Interviewer: The target is an HMA domain-containing protein from Thiodiazotropha: MNKVNSQVKLFLVLFLLSLSVQGGSLPKLNIRWNCGACTHNAKVIPLIRQAYRAEAQSSGRSISSSETAEVEIIDFRQRNPGTRVMLGIMAGKDRLGLRITYKDLEYYTSDTSANAIQGMNHLCAAVGAETYQQLAWATK

The starting binder is a nanobody, numbered sequentially along its chain: QVQLQESGGGLVQPGGSLRLSCAASGSISSGYNLGWYRQPPGKQREWVATITDDGKTFYADSVKGRFAISRDNAKNTVYLQMNDLKPEDTAVYYCNAKRGRAQSWGQGTQVTVSS

Predicted structure:
């Protein structure tokens, strides 16, 4: 039963607010392509940013309007279905890798997938969540 | 998830070389990006190098040209060749294996670069 009465809904809202983490603001992300000749996918940047923001929201952390972390997409490979079908194992894997720079800190995070059904959402969610973890640690 | 164990650390003079090894308890041939991180004394852990599952390599600016990461999937091992070592390379070096949101870390091996 997805319906809850008013008291349960109010309790859930108050409970979620009480889970807020006390910490400094997280930087916003300046995400840009820097992968050489790789083919860009216009959905990648918004999906990474969405995953980062979702992690900040679920952890009770705010995102600064003035602090910025630089995020470079330095490795990106997305197979098309025809190439995977024709080449099989030799077609390789989908991959997304980010270099994250904030102040003096430099991090790398990535994800890979051989399964085209997982799609770009899973790769972007993984690297977006890791970007959150690294920057949350750096801004304690 | 795989278990990782580093080896090959030690004391070396500036300008010297070391080769670190990281043995994995299971296959690293499919879907794992492998990497090396280091934690200098009193500082946060920082990225050093990454090798993708298809062999592409990336390096932090501070080690580019001096360090080389490689992998041997048949031996379930990743290596870090460190050349022209400098005192600022002194750190505990950690191996990392990542697939999706799951990642494994080794115990670390100490590298000390000192006269």
């Amino acid at each position: 039963m997805n319906k809850v009465n008013s008291q349960v809904k109010l309790f859930l809202v108050l409970f979620l607010l009480s889970l807020s983490v006390q910490g400094g603001s997280l930087p916003k992300l300046n995400i840009r392509w820097n992968c050489g000749a790789c083919t860009h996918n216009a959905k990648v940047i918004p999906l990474i940013r969405q995953a980062y923001r979702a992690e900040a929201q679920s952890s009770g952390r705010s995102i600064s309007s003035s602090e910025t972390a630089e995020v470079e997409i330095i490795d990106f490979r997305q197979r098309n279905p025809g190439t995977r079908v024709m080449l099989g194992i030799m077609a390789g894997k989908d991959r997304l890798g980010l270099r994250i720079t904030y102040k003096d800190l430099e991090y790398y995070t990535s994800d890979t997938s051989a399964n085209a059904i997982q799609g770009m959402n899973h790769l972007c969610a993984a690297v977006g969540a890791e970007t959150y973890q690294q920057l949350a640690w750096a801004t304690k | 998830q795989v278990q990782l164990q580093e080896s090959g650390g030690g004391l070396v003079q500036p300008g010297g070389s070391l080769r670190l090894s990281c043995a994995a308890s299971g296959s690293i041939s499919s879907g794992y990006n492998l990497g090396w991180y280091r934690q200098p004394p009193g500082k946060q852990r920082e990225w050093v190098a990454t090798i993708t599952d298809d062999g592409k390599t990336f390096y932090a600016d501070s080690v580019k040209g001096r360090f080389a990461i490689s992998r041997d999937n048949a031996k379930n091992t990743v290596y870090l060749q460190m050349n022209d070592l400098k005192p600022e390379d002194t750190a505990v070096y950690y191996c990392n294996a990542k697939r999706g949101r799951a990642q494994s870390w080794g115990q670390g091996t100490q590298v000390t670069v000192s006269s």

Where do they meet?

Designer: Mainly across the target's strands, where Ile74 and Tyr108 offer packing surfaces among charged residues such as Asp75 and Arg95. Every structure and change in binding here is predicted, not measured.

Interviewer: Would Gly31 to Arg, Thr50 to Asn and Thr52 to Leu, together, change how the nanobody binds?

Designer: Yes, predicted binding is far weaker. Originally, Gly31's backbone hydrogen-bonds to target Thr112, while Thr50 and Thr52 rest against target Tyr108 and Arg95. The variant has no reliable placement, and no single mutation can be blamed. The start remains our baseline.

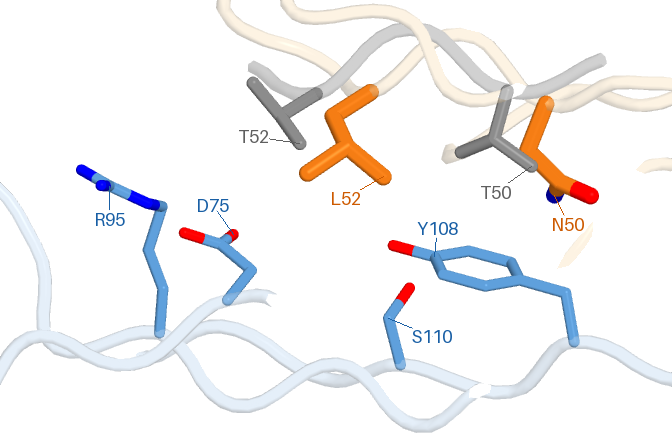
Thr52 to Leu and Thr50 to Asn, old side chains gray and new orange, with target Asp75, Arg95, Tyr108 and Ser110 in blue. Throughout, dashed lines are the polar contacts of just the one model drawn; the text counts only contacts that most of the models share.

Interviewer: Is Lys98 to Gln, in CDR3, expected to increase affinity?

Designer: No, a decrease is expected, so lysine stays. It hydrogen-bonds to target Thr109 and forms a salt bridge with target Glu130. Neutral glutamine bonds to target Ser110's backbone instead, which probably cannot replace the charge pair.

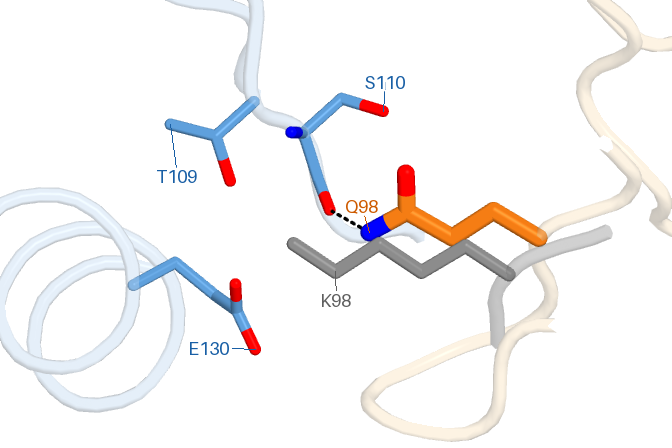
Lys98 to Gln, with target Thr109, Ser110 and Glu130.

Interviewer: Does binding get worse or better with Asp54 to Thr, in CDR2?

Designer: Much worse, the prediction says. Aspartate forms a salt bridge with target Arg95, which uncharged threonine cannot do. No dependable complex emerges, and the baseline holds.

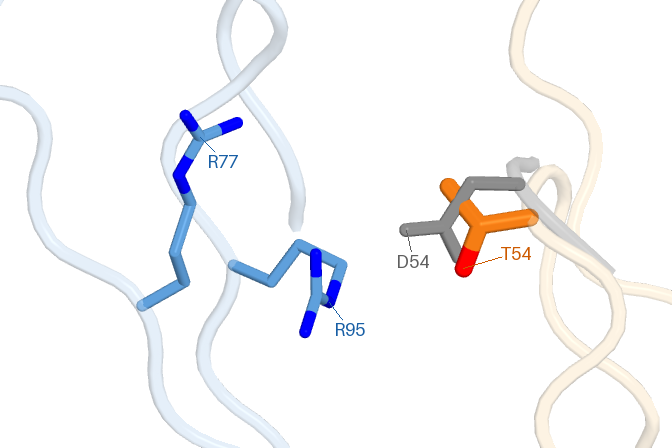
Asp54 to Thr, with target Arg77 and Arg95.

Interviewer: Is the interaction likely to be reinforced by Gly31 to Phe, Thr52 to Leu and Thr57 to Ile?

Designer: Yes, reinforcement is predicted, and all three enter the baseline. Phe31 trades the backbone hydrogen bond for light contact with target Lys93 and Thr112. Leu52 leaves target Arg95 and grazes Asp75 and Tyr108, while position 57 has no lasting contact either way. Elsewhere, binder Gln44 gains hydrogen bonds to target Gln134. These contacts don't reveal which mutation helps.

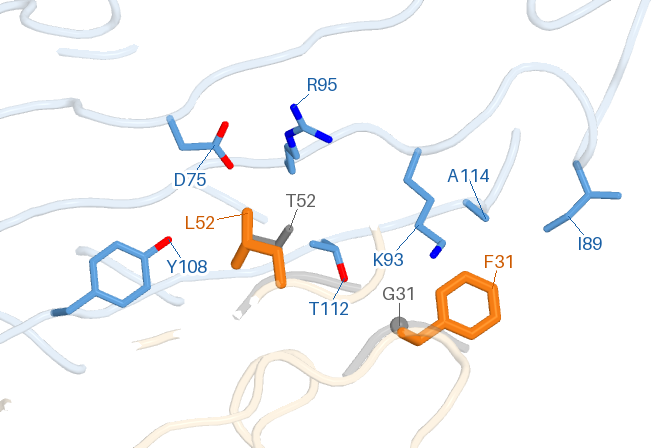
Thr52 to Leu and Gly31 to Phe, with target residues including Asp75, Lys93, Tyr108 and Thr112.

Interviewer: What is the predicted consequence of Leu52 to Val?

Designer: Improvement. Valine still brushes target Asp75 and Tyr108, and now Arg95. Binder Tyr32 gains packing and a hydrogen bond with target Lys93, and binder Lys43 pairs with target Asp104, although salt bridges from binder Asp53 and Lys56 to target Lys93 and Asp75 disappear. A smaller side chain may let the nanobody settle better. Valine is carried forward.

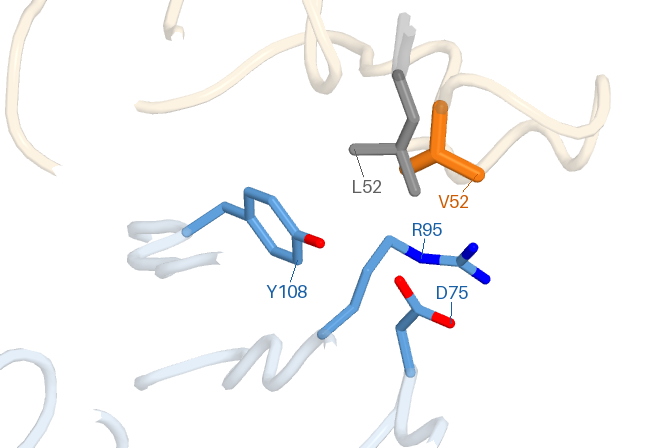
Leu52 to Val, with target Asp75, Arg95 and Tyr108.

Interviewer: This round combines Lys56 to Leu, Phe58 to Ser and Arg101 to Leu. Is the effect on affinity positive, negative or null?

Designer: Strongly negative, as computed, with no trustworthy placement, so none is kept. Replacing Lys56 removes a positive charge near target Arg95. But Phe58 lay against target Ile74 and Asp75, and Arg101 paired with target Asp111, bonded to His122's backbone and touched Ala126. Losing either could outweigh any relief from repulsion.

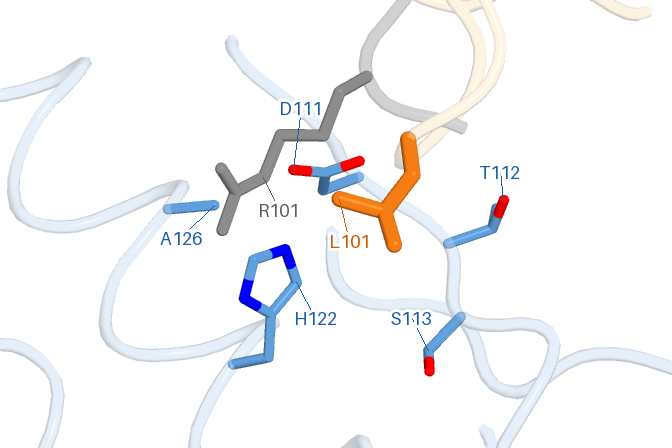
Arg101 to Leu, with target residues including Asp111, His122 and Ala126.

Interviewer: Would Asp54 to Tyr bind any differently from the baseline?

Designer: Yes, far more weakly in the prediction, and it is dropped. Tyrosine puts a bulky neutral ring where a carboxylate paired with target Arg95, and the complex becomes uncertain.

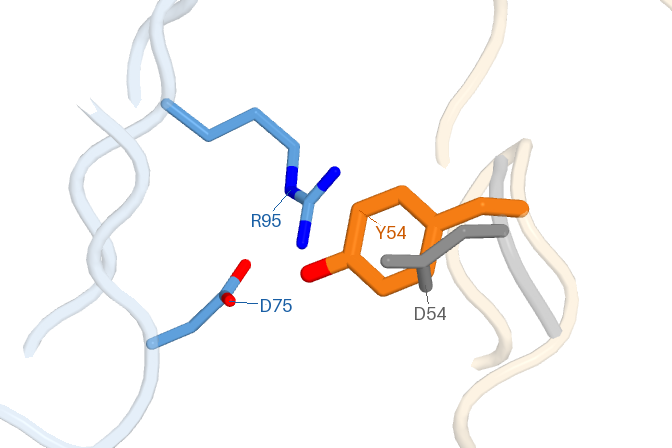
Asp54 to Tyr, laid onto the earlier design's pose, with target Asp75 and Arg95.

Interviewer: Should we expect higher affinity from Tyr32 to Ser, in CDR1?

Designer: No, a large decrease is expected, so tyrosine stays. Serine keeps contact with target Thr112 but loses the packing and hydrogen bond with Lys93. Binder Asp53 and Lys56 regain their salt bridges, while Lys43 loses its own and Gln44 loses contacts with target Leu105 and Gln134. The ring may help position the whole binder.

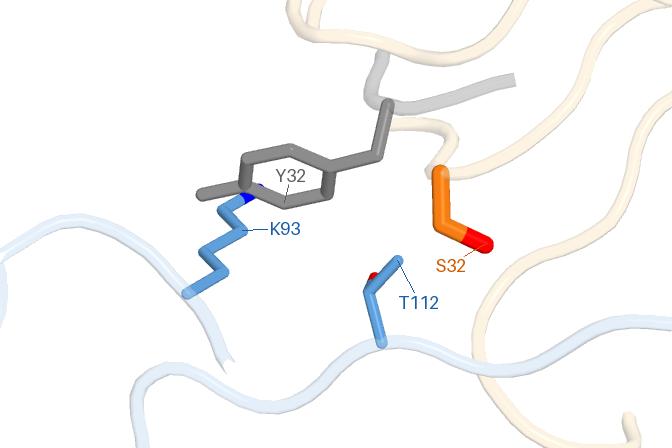
Tyr32 to Ser, with target Lys93 and Thr112.

Interviewer: Is binding worse or better with Thr50 to Val, in CDR2?

Designer: Better, as modelled, and it joins the baseline. Both residues sit against target Tyr108, but exchanging a hydroxyl for a methyl plausibly suits that aromatic surface. Binder Tyr32 loses its hydrogen bond to target Lys93, suggesting that bond is dispensable.

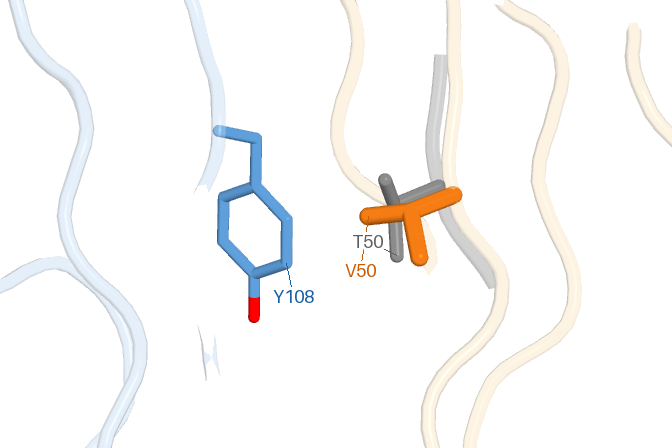
Thr50 to Val, with target Tyr108.

Interviewer: Are Asn33 to Ser, Val52 to Thr and Arg101 to Lys likely to reinforce the interaction?

Designer: No, they are predicted to undermine it, and the baseline stands. Ser33 only skims target Ser110, where asparagine made a hydrogen bond. Thr52 loses a faint contact with target Arg95. Lys101 merely grazes target Asp111, giving up arginine's salt bridge and its contacts with His122 and Ala126. Binder Lys56 pairs with target Asp75 again, but each mutation's share is unknown.

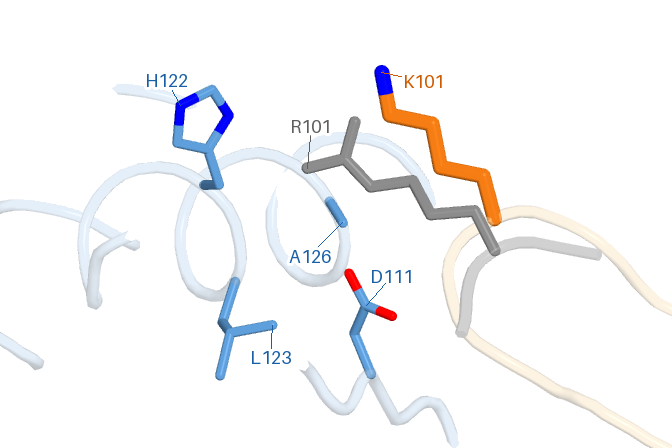
Arg101 to Lys, with target Asp111, His122, Leu123 and Ala126.

Interviewer: What is the prediction for Asp54 to Lys?

Designer: Decline. It is a large one, with no reliable complex, so aspartate remains. Lysine would face target Arg95 with a like charge. Since threonine and tyrosine also fare badly, losing the negative charge is the likely common cause.

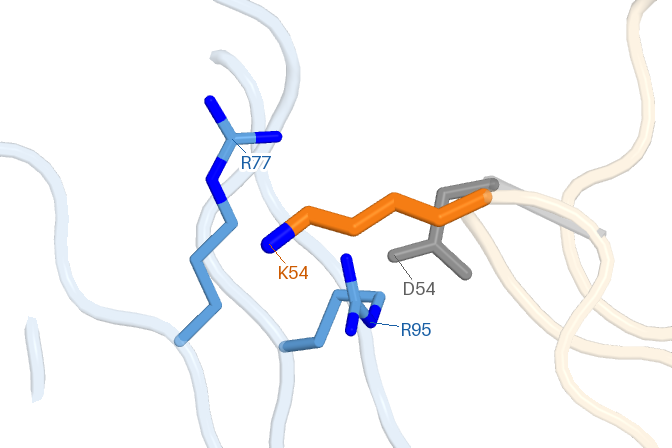
Asp54 to Lys, laid onto the earlier design's pose, with target Arg77 and Arg95.

Interviewer: Is Gly100 to Trp, in CDR3, positive, negative or null for affinity?

Designer: Strongly negative in the prediction, so it is discarded. Glycine lightly touches target Asp111 and Thr112, and tryptophan only skims Thr112 and Gln118. Binder Tyr32 gains contact with target Asp111, but binder Arg101 leaves target Ala126 and binder Gln44 loses its bond to target Gln134's backbone. The bulk probably disturbs the fit.

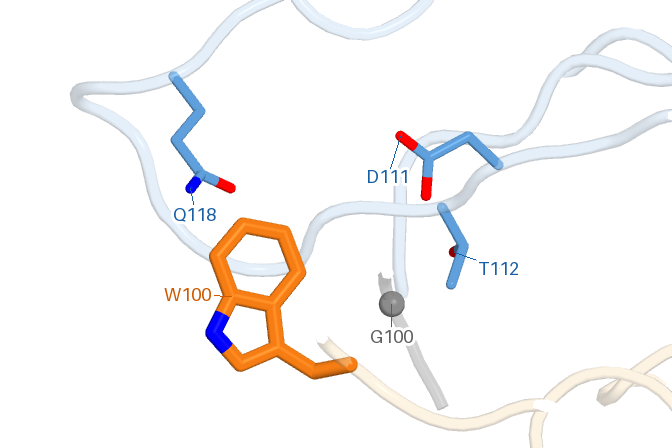
Gly100 to Trp, with target Asp111, Thr112 and Gln118.

Interviewer: Would Phe58 to Val, in CDR2, alter binding?

Designer: Yes, computed binding is much weaker, and phenylalanine stays. Valine keeps target Ile74 but contacts Tyr108 instead of Asp75. Binder Gln44 and Asp61 also lose hydrogen bonds to target Gln134 and Glu106. The broad ring may support the framework's seating.

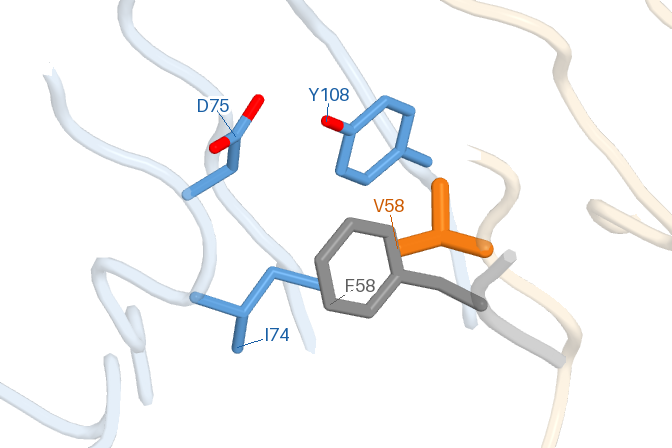
Phe58 to Val, with target Ile74, Asp75 and Tyr108.

Interviewer: Is Gly100 to Thr expected to raise affinity?

Designer: No, essentially no change is expected, so glycine remains. Threonine brushes target Lys93 and Thr112. Binder Tyr32 gains contacts with target Ser110 and Asp111, perhaps offsetting those that binder Lys98 and Arg101 lose with target Ser110 and Ala126. A modest side chain seems to fit.

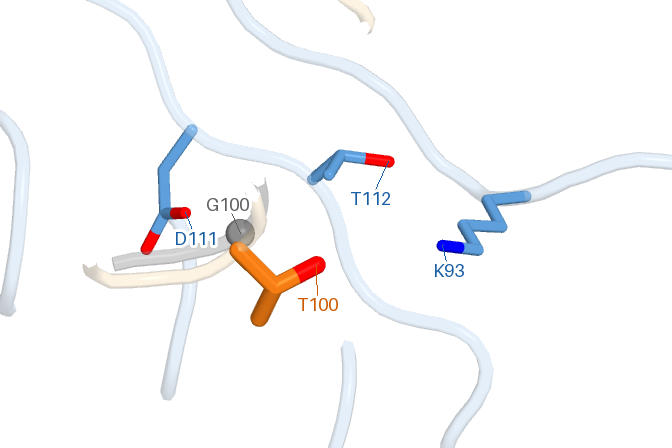
Gly100 to Thr, with target Lys93, Asp111 and Thr112.

Interviewer: Does a round of Phe31 to Ser, Tyr32 to His and Phe58 to His make binding worse or better?

Designer: Far worse, by prediction, and none is kept. Ser31 gains a backbone hydrogen bond to target Lys93, where phenylalanine had no stable contact. However, His32 loses tyrosine's packing against target Lys93 and Thr112, and His58 retains only target Ile74. The smaller, polar rings may be responsible, though the effects are not separated.

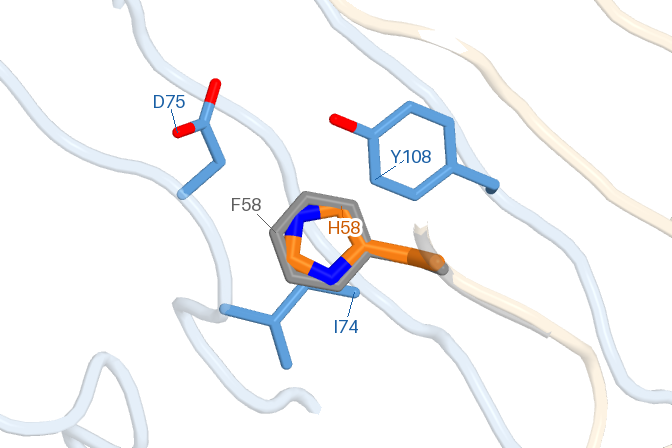
Phe58 to His, with target Ile74, Asp75 and Tyr108.

Interviewer: Is Val52 to Asn likely to reinforce the interaction?

Designer: No, predicted binding is about the same, and valine stays. Asparagine exchanges light contacts for a hydrogen bond to target Asp75, which may only repay the cost of taking its amide out of water.

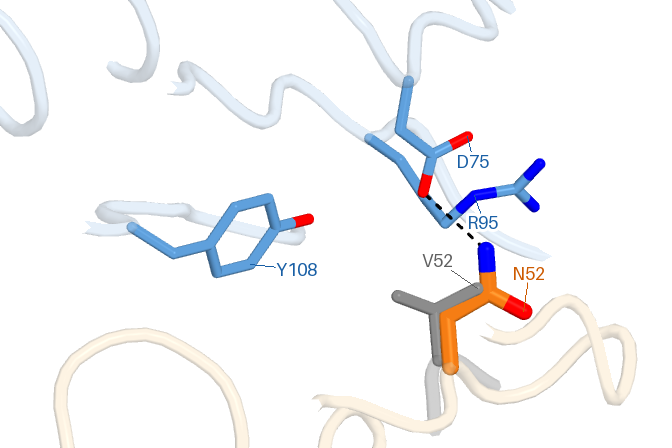
Val52 to Asn, with target Asp75, Arg95 and Tyr108.

Interviewer: Which design is best overall?

Designer: The one carrying Gly31 to Phe, Thr50 to Val, Thr52 to Val and Thr57 to Ile, predicted to bind far better than the start: QVQLQESGGGLVQPGGSLRLSCAASGSISSFYNLGWYRQPPGKQREWVAVIVDDGKIFYADSVKGRFAISRDNAKNTVYLQMNDLKPEDTAVYYCNAKRGRAQSWGQGTQVTVSS

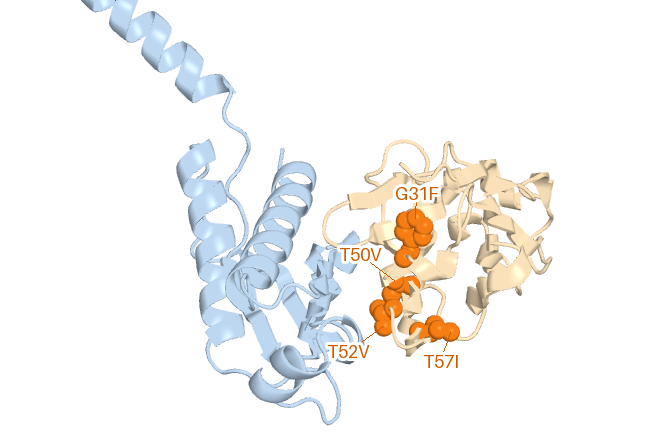
The final complex, target pale blue and binder pale orange, with side chains that differ from the start as orange spheres.

Interviewer: What does this target want from a binder?

Designer: The predictions favor matched charges: binder Asp54 against target Arg95, Lys98 against target Glu130, and probably Arg101 against target Asp111, though that arginine never changes alone. They favor large aromatics, with Tyr32 on target Lys93 and Thr112 and Phe58 on target Ile74 and Asp75. Nonpolar Val50 suits target Tyr108, and compact valine or asparagine suits binder position 52.

The binder's Tyr37, Lys43, Gln44, Trp47 and Asp61 supply framework contacts, though no mutation tests them. The predictions argue against removing the charge at binder positions 54 and 98, shrinking the rings at 32 and 58, or putting something as bulky as tryptophan at 100.